A binder for this site on the alpha amylase C-terminal domain-containing protein from Streptomyces ipomoeae has to cover greasy helix and strand residues while accommodating the arginines beside them. The starting design was a nanobody, and a script chose edits to the best design so far, the parent. All structures and outcomes here were computed, not measured.

Target: WQDGWKCQHAWPEIMRMVAFRNATRGESVANWWDNGGDAIAFGRGSKGYVAINHESSSLSRTYQTSLPAGTYCNVQNNTTVTVNGSGQFTATLGSNTALAIYAGKSSC

Starting nanobody: QVQLQESGGGLVQAGGSLRLSCAASGNIDDDDWMGWYRQAPGKEREFVAGIMDGTPNYADSVKGRFTISRDNAKNTVYLQMNSLKPEDTAVYYCAAFLMYEIHMYWGQGTQVTVSS

Co-folded model of the target and the binder:
């Protein structure tokens, strides 16, 4: 498993997901979405949300979450995301990119 | 690397039941997502059911008829399919999403045919 750790350590986006996993541990899956193909998104209770685009083209959409309204750091690219009063945010994900936001990380 | 192997497909009469199994080998965590997609002839692959950290989620078309479960000791996910309809005829694919790799793995698929 050390070779798997070495590979995971060499991918910066994988290292950023460790903080997300720790912050959302134990929360149930909520607000699942997928396109029936290689794009998925889901929340971890009211603690986090992740969206993944493995398609060959860019994906823009409004995601539904159970997160409180506020500003969050997208730890995959160090940009900020604003969740509105309805728990929604809009994002564009390029091919083979992901977004991860979680409670307690409001600034990058 | 993770490898996924489906089993349990076959031919069944409408109204019948089947149970699909998907055994995962390799480095997969108990709370990584596992699930099922299906593809009917001439149609796009569609989500059927998924499970992460013991919490299931279902496509609307299968709610109440299909149940997903996972045996973490065997790294195996199951899809119990009840009240089968001809519209459920498809190749069923097991999938796993590994959070630490941000990568989706796919099985080779198992055929399910529901006759009228």
């Amino acid at each position: 498993w050390q070779d798997g750790w070495k590979c995971q350590h060499a991918w910066p986006e994988i290292m950023r997901m460790v903080a997300f996993r720790n912050a959302t541990r134990g929360e149930s899956v909520a607000n699942w979405w997928d396109n029936g193909g290689d794009a998925i998104a889901f929340g971890r209770g009211s603690k986090g949300y992740v969206a993944i685009n493995h398609e060959s083209s860019s994906l823009s959409r409004t995601y539904q979450t159970s997160l409180p309204a506020g500003t969050y750091c997208n730890v995959q690219n160090n940009t900020t995301v604003t969740v509105n009063g309805s728990g929604q945010f809009t994002a564009t994900l390029g091919s083979n990119t992901a977004l991860a936001i979680y409670a307690g990380k409001s600034s990058c | 690397q993770v490898q996924l192997q489906e089993s349990g497909g076959g031919l069944v009469q409408a109204g019948g039941s089947l149970r699909l199994s998907c055994a995962a080998s390799g480095n997969i965590d108990d709370d990584d997502w596992m699930g099922w997609y299906r593809q009917a002839p001439g149609k796009e692959r569609e989500f059927v059911a998924g499970i992460m950290d013991g919490t299931p989620n279902y496509a609307d078309s299968v709610k109440g008829r299909f149940t997903i479960s996972r045996d973490n000791a065997k790294n195996t996910v199951y899809l119990q399919m009840n009240s089968l309809k001809p519209e459920d005829t498809a190749v069923y694919y097991c999938a796993a999403f590994l959070m630490y790799e941000i990568h989706m793995y796919w099985g080779q698929g198992t055929q399910v045919t529901v006759s009228s």

Numbering is sequential along each chain, and edits always refer to the nanobody.

N27Y changed a CDR1 residue with no steady target contact. Following this edit, the target was predicted to be bound about as well as by the parent. The tyrosine found no lasting partner either, and the edit was dropped.

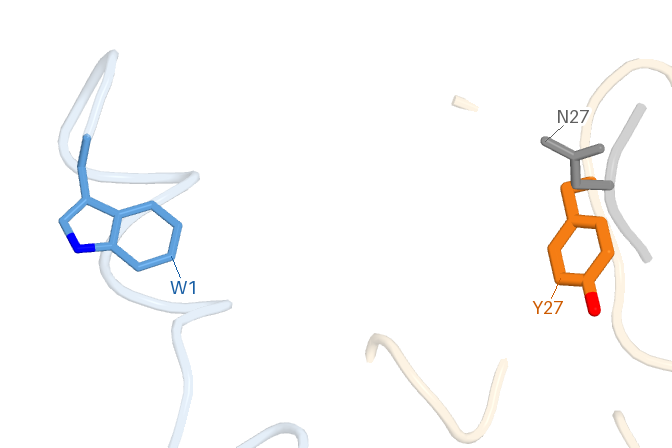
N27Y near target W1, with the old side chain gray, the new one orange and target residues blue. The close-ups each come from a single predicted structure, whose polar contacts are dashed; the discussion ignores those that don't recur across predictions.

M52R+D53Y changed CDR2, where M52 lay against target F42 and R44 and D53 grazed target G26 and R44. With this pair, the modelled binder held the target less firmly. No reliable pose emerged. Arginine may have been repelled by target R44, but neither edit was isolated.

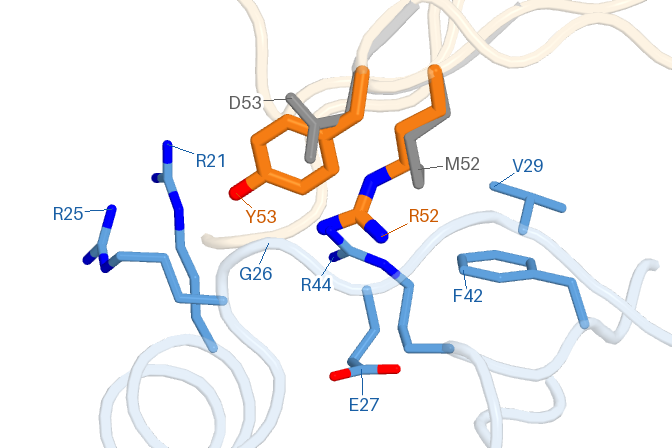
M52R+D53Y laid onto the earlier design's pose, near target G26, F42 and R44.

M104L changed a CDR3 residue resting on target I40. This variant was predicted to bind more strongly and became the parent. Leucine kept that contact, perhaps fitting the strand more snugly, and new contacts appeared elsewhere, including binder I102 with target Q76.

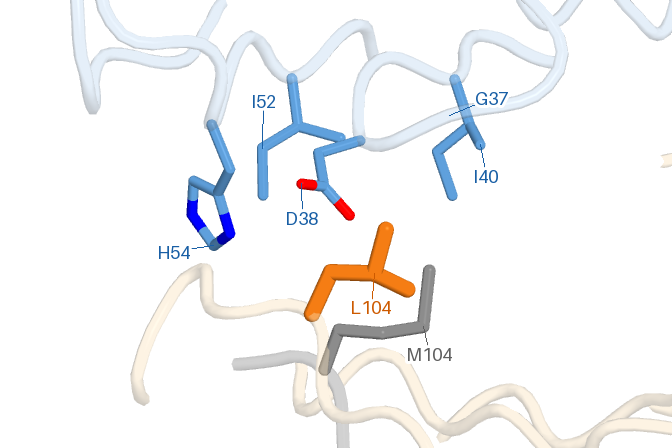
M104L beside target D38, I40 and I52.

M52D replaced the methionine, which now touched target V29, F42 and R44. Following it, predicted binding was far worse than the parent's. The model gave no trustworthy pose. Despite the nearby arginine, a short, charged side chain probably could not replace the nonpolar contact.

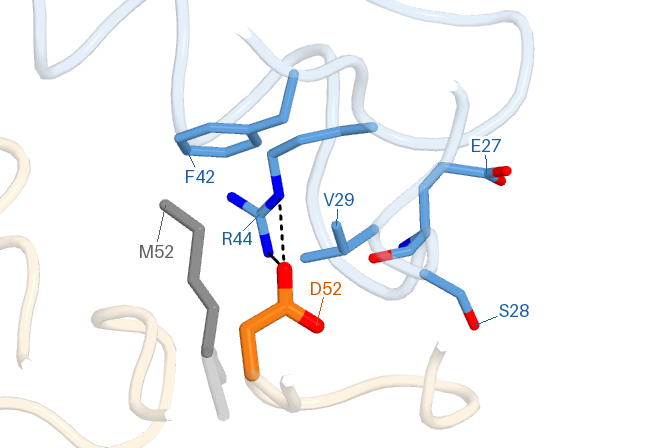
M52D near target V29, F42 and R44.

M52W put a large ring system against the same three residues. With it, the binder was expected to hold less firmly. Again the pose was uncertain, possibly because tryptophan was too bulky.

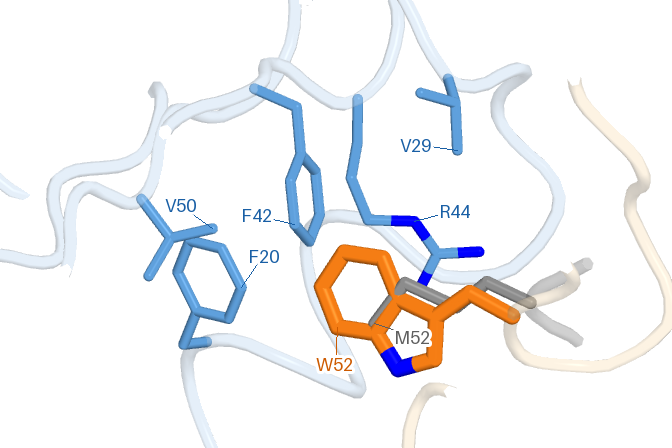
M52W near target V29, F42 and R44.

H103F changed a CDR3 residue leaning on target H54. This variant was computed to bind about as strongly as the parent and was not kept. Phenylalanine made the same contact, suggesting that either ring would serve.

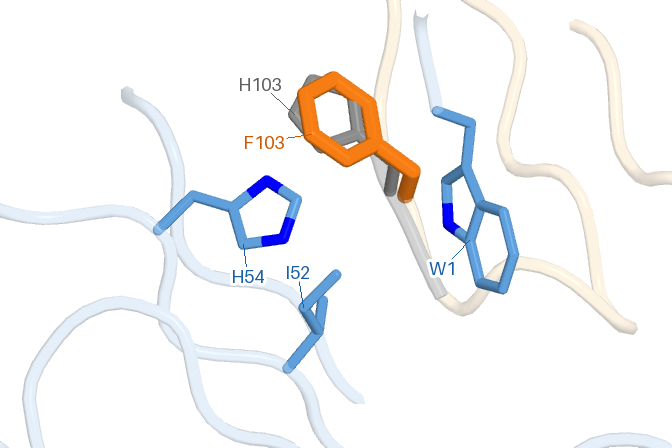
H103F beside target H54.

D31Q+F97S changed both CDR1's D31, salt-bridged to target R21 and R25, and CDR3's F97, seated on target I40, V50 and I52. Following these edits, the target was predicted to be bound far worse. The binder could not be placed reliably. Losing the charge, the hydrophobic ring or both could have been responsible.

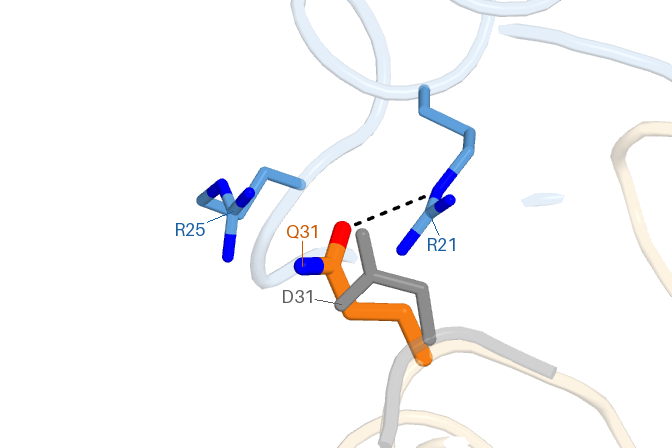
D31Q near target R21 and R25.

D29E lengthened a CDR1 acid that was salt-bridged to target R21. With it, the modelled binder held about as firmly, and the parent stayed. Glutamate touched R21 without the bridge, so that particular ion pair seemed dispensable.

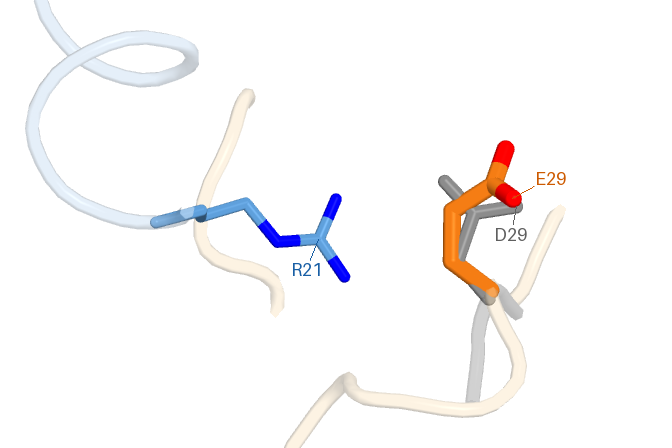
D29E beside target R21.

Y100L changed a CDR3 residue lying across target helix residues I14, M17, V18 and R21. The variant was predicted to bind more strongly and was carried forward. Leucine lost I14 but kept the others. An aliphatic side chain probably matched this surface better than a ring with a polar group.

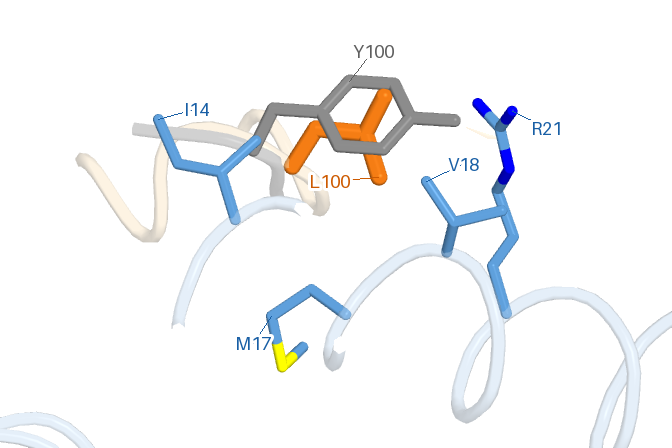
Y100L against target I14, M17, V18 and R21.

M52F returned to the methionine touching target V29, F42 and R44. Following this edit, predicted binding was worse than the parent's. Phenylalanine reached the same three residues, so the contacts did not explain the loss. Taken with the other replacements, it suggested that this spot suited a slim, flexible, uncharged chain.

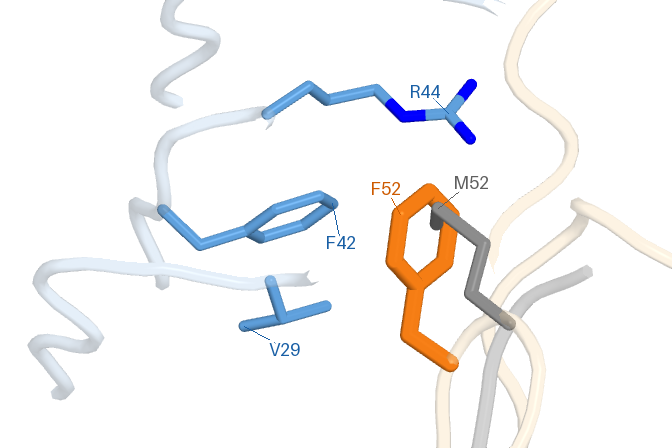
M52F against target V29, F42 and R44.

L100H replaced the leucine on target M17, V18 and R21. With histidine, the binder was expected to hold less firmly. It only brushed target I14 and R21, consistent with this helix face preferring an aliphatic partner.

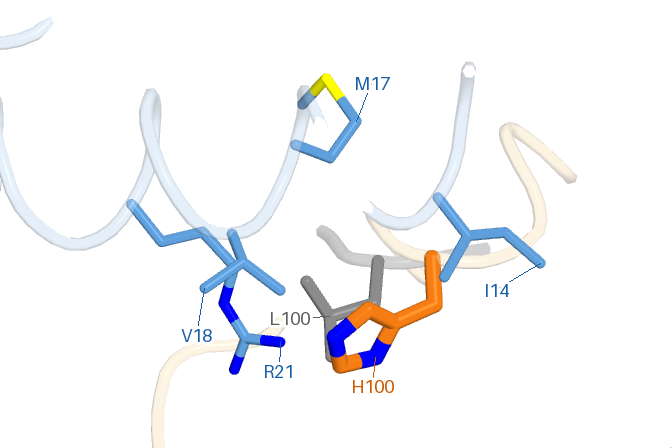
L100H near target I14, M17, V18 and R21.

D53E+I102L changed D53, now salt-bridged to target R44, and CDR3's I102, nestled among target M17, I52, Q76 and A98. This variant was predicted to bind far more strongly and became the parent. E53 kept the bridge and hydrogen-bonded to the target G26 backbone. L102 lost A98 but made a backbone hydrogen bond to target H54. Longer reach at 53 or different branching at 102 may have helped, but their contributions could not be separated.

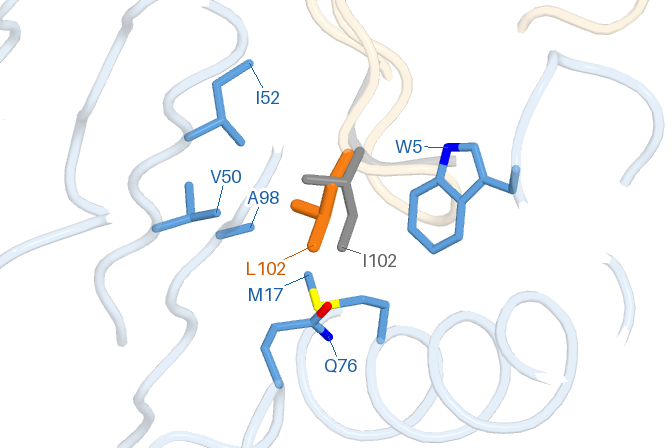
I102L among target M17, I52, Q76 and A98.

T55S trimmed a CDR2 residue that only skimmed target S28. Following it, the target was predicted to be bound better, and the edit was kept. Serine settled against S28 and hydrogen-bonded to the target V29 backbone, while binder R45 gained a hydrogen bond to the target G36 backbone. Removing the methyl branch may have let the loop sit closer.

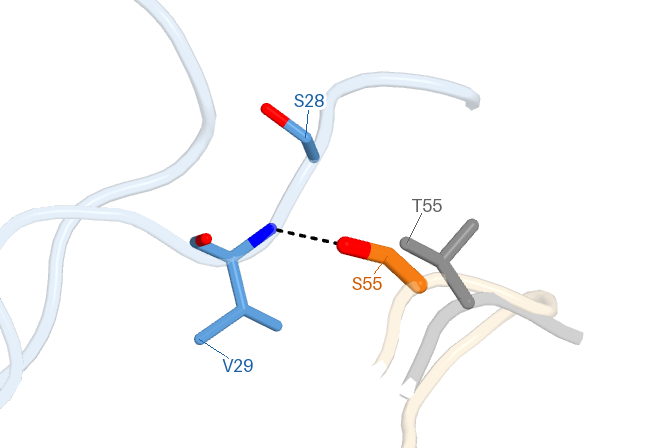
T55S beside target S28 and V29.

M99W enlarged a CDR3 residue touching target F20. With it, the modelled binder held far less firmly. Tryptophan reached target F20, R21, F42, R44 and V50, but binder M52 lost target F42 and binder S55 lost its hydrogen bond. The ring probably gained its contacts by displacing its neighbours.

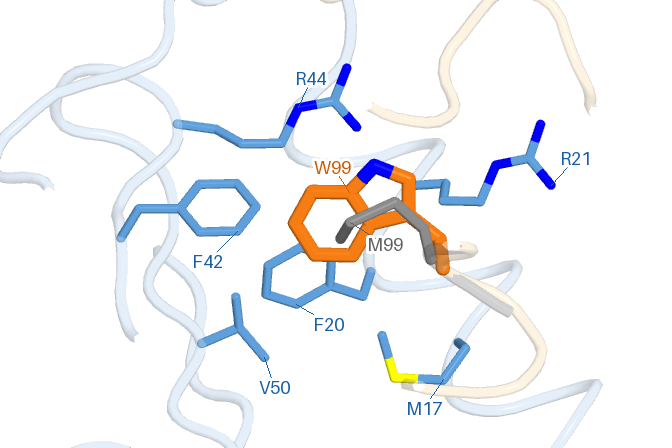
M99W among target F20, R21, F42, R44 and V50.

L102V+L104R changed two CDR3 leucines: L102 met target M17, I52, Q76 and H54, and L104 met target I40. This variant was computed to bind far more weakly. Valine retained only M17. Arginine still touched I40 and hydrogen-bonded to the target G37 backbone, but binder R45 and S55 lost their hydrogen bonds. An underfilled pocket, a charge on a greasy strand or both could explain the result.

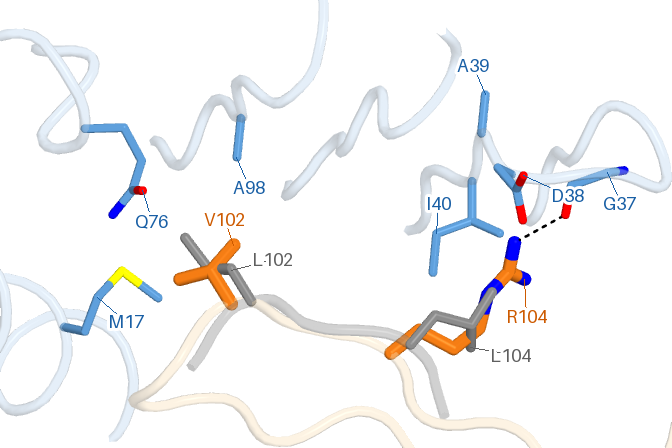
L102V+L104R near target M17, G37, I40 and Q76.

D31E+S55N changed the acid bridging target R21 and R25 and the serine at target S28 and V29. Following these edits, predicted binding was about the same, so the parent stayed. Glutamate kept both bridges, while asparagine touched S28 without the V29 hydrogen bond. That bond was either inessential or offset by other changes.

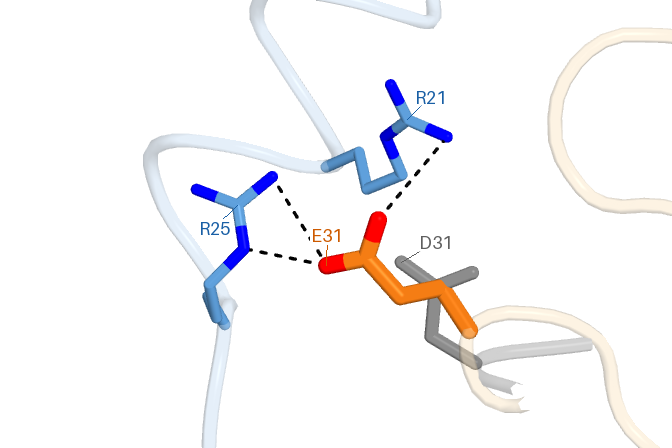
D31E beside target R21 and R25.

The best design overall carried D53E+T55S+Y100L+I102L+M104L. It was predicted to bind far better than the start, with a confidently modelled interface.

Final nanobody: QVQLQESGGGLVQAGGSLRLSCAASGNIDDDDWMGWYRQAPGKEREFVAGIMEGSPNYADSVKGRFTISRDNAKNTVYLQMNSLKPEDTAVYYCAAFLMLELHLYWGQGTQVTVSS

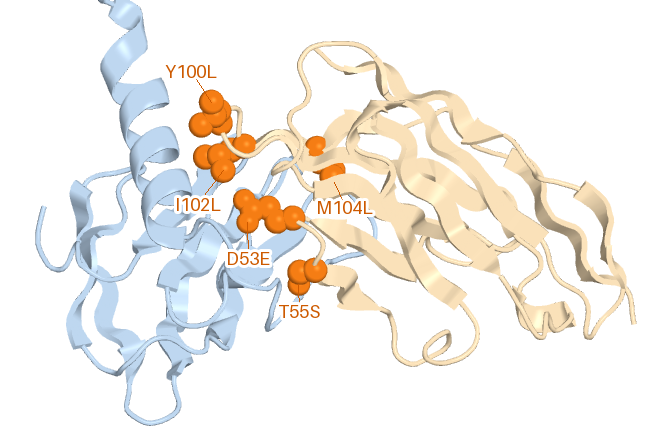
The final complex, with the target pale blue, the binder pale orange and side chains that differ from the start as orange spheres.

For this target, the predictions favored a closely fitted hydrophobic CDR3: leucine at 100 on the target helix, leucine at 102 between target M17 and I52, and leucine at 104 on target I40, with F97 and M99 retained. CDR2 did best with methionine at 52 against target V29, F42 and R44, and a small, polar serine at 55. Acids at binder 31 and 53 paired with target R21, R25 and R44, although their individual worth was never isolated. Binder W33 and F47 covered target W32 but went untested, and positions 27, 29 and 103 tolerated the swaps tried.

The predictions argued against charges or aromatic rings at 52, tryptophan at 99 and polar rings at 100. They also disfavored removing the acid at 31 together with the ring at 97, or shrinking 102 while charging 104.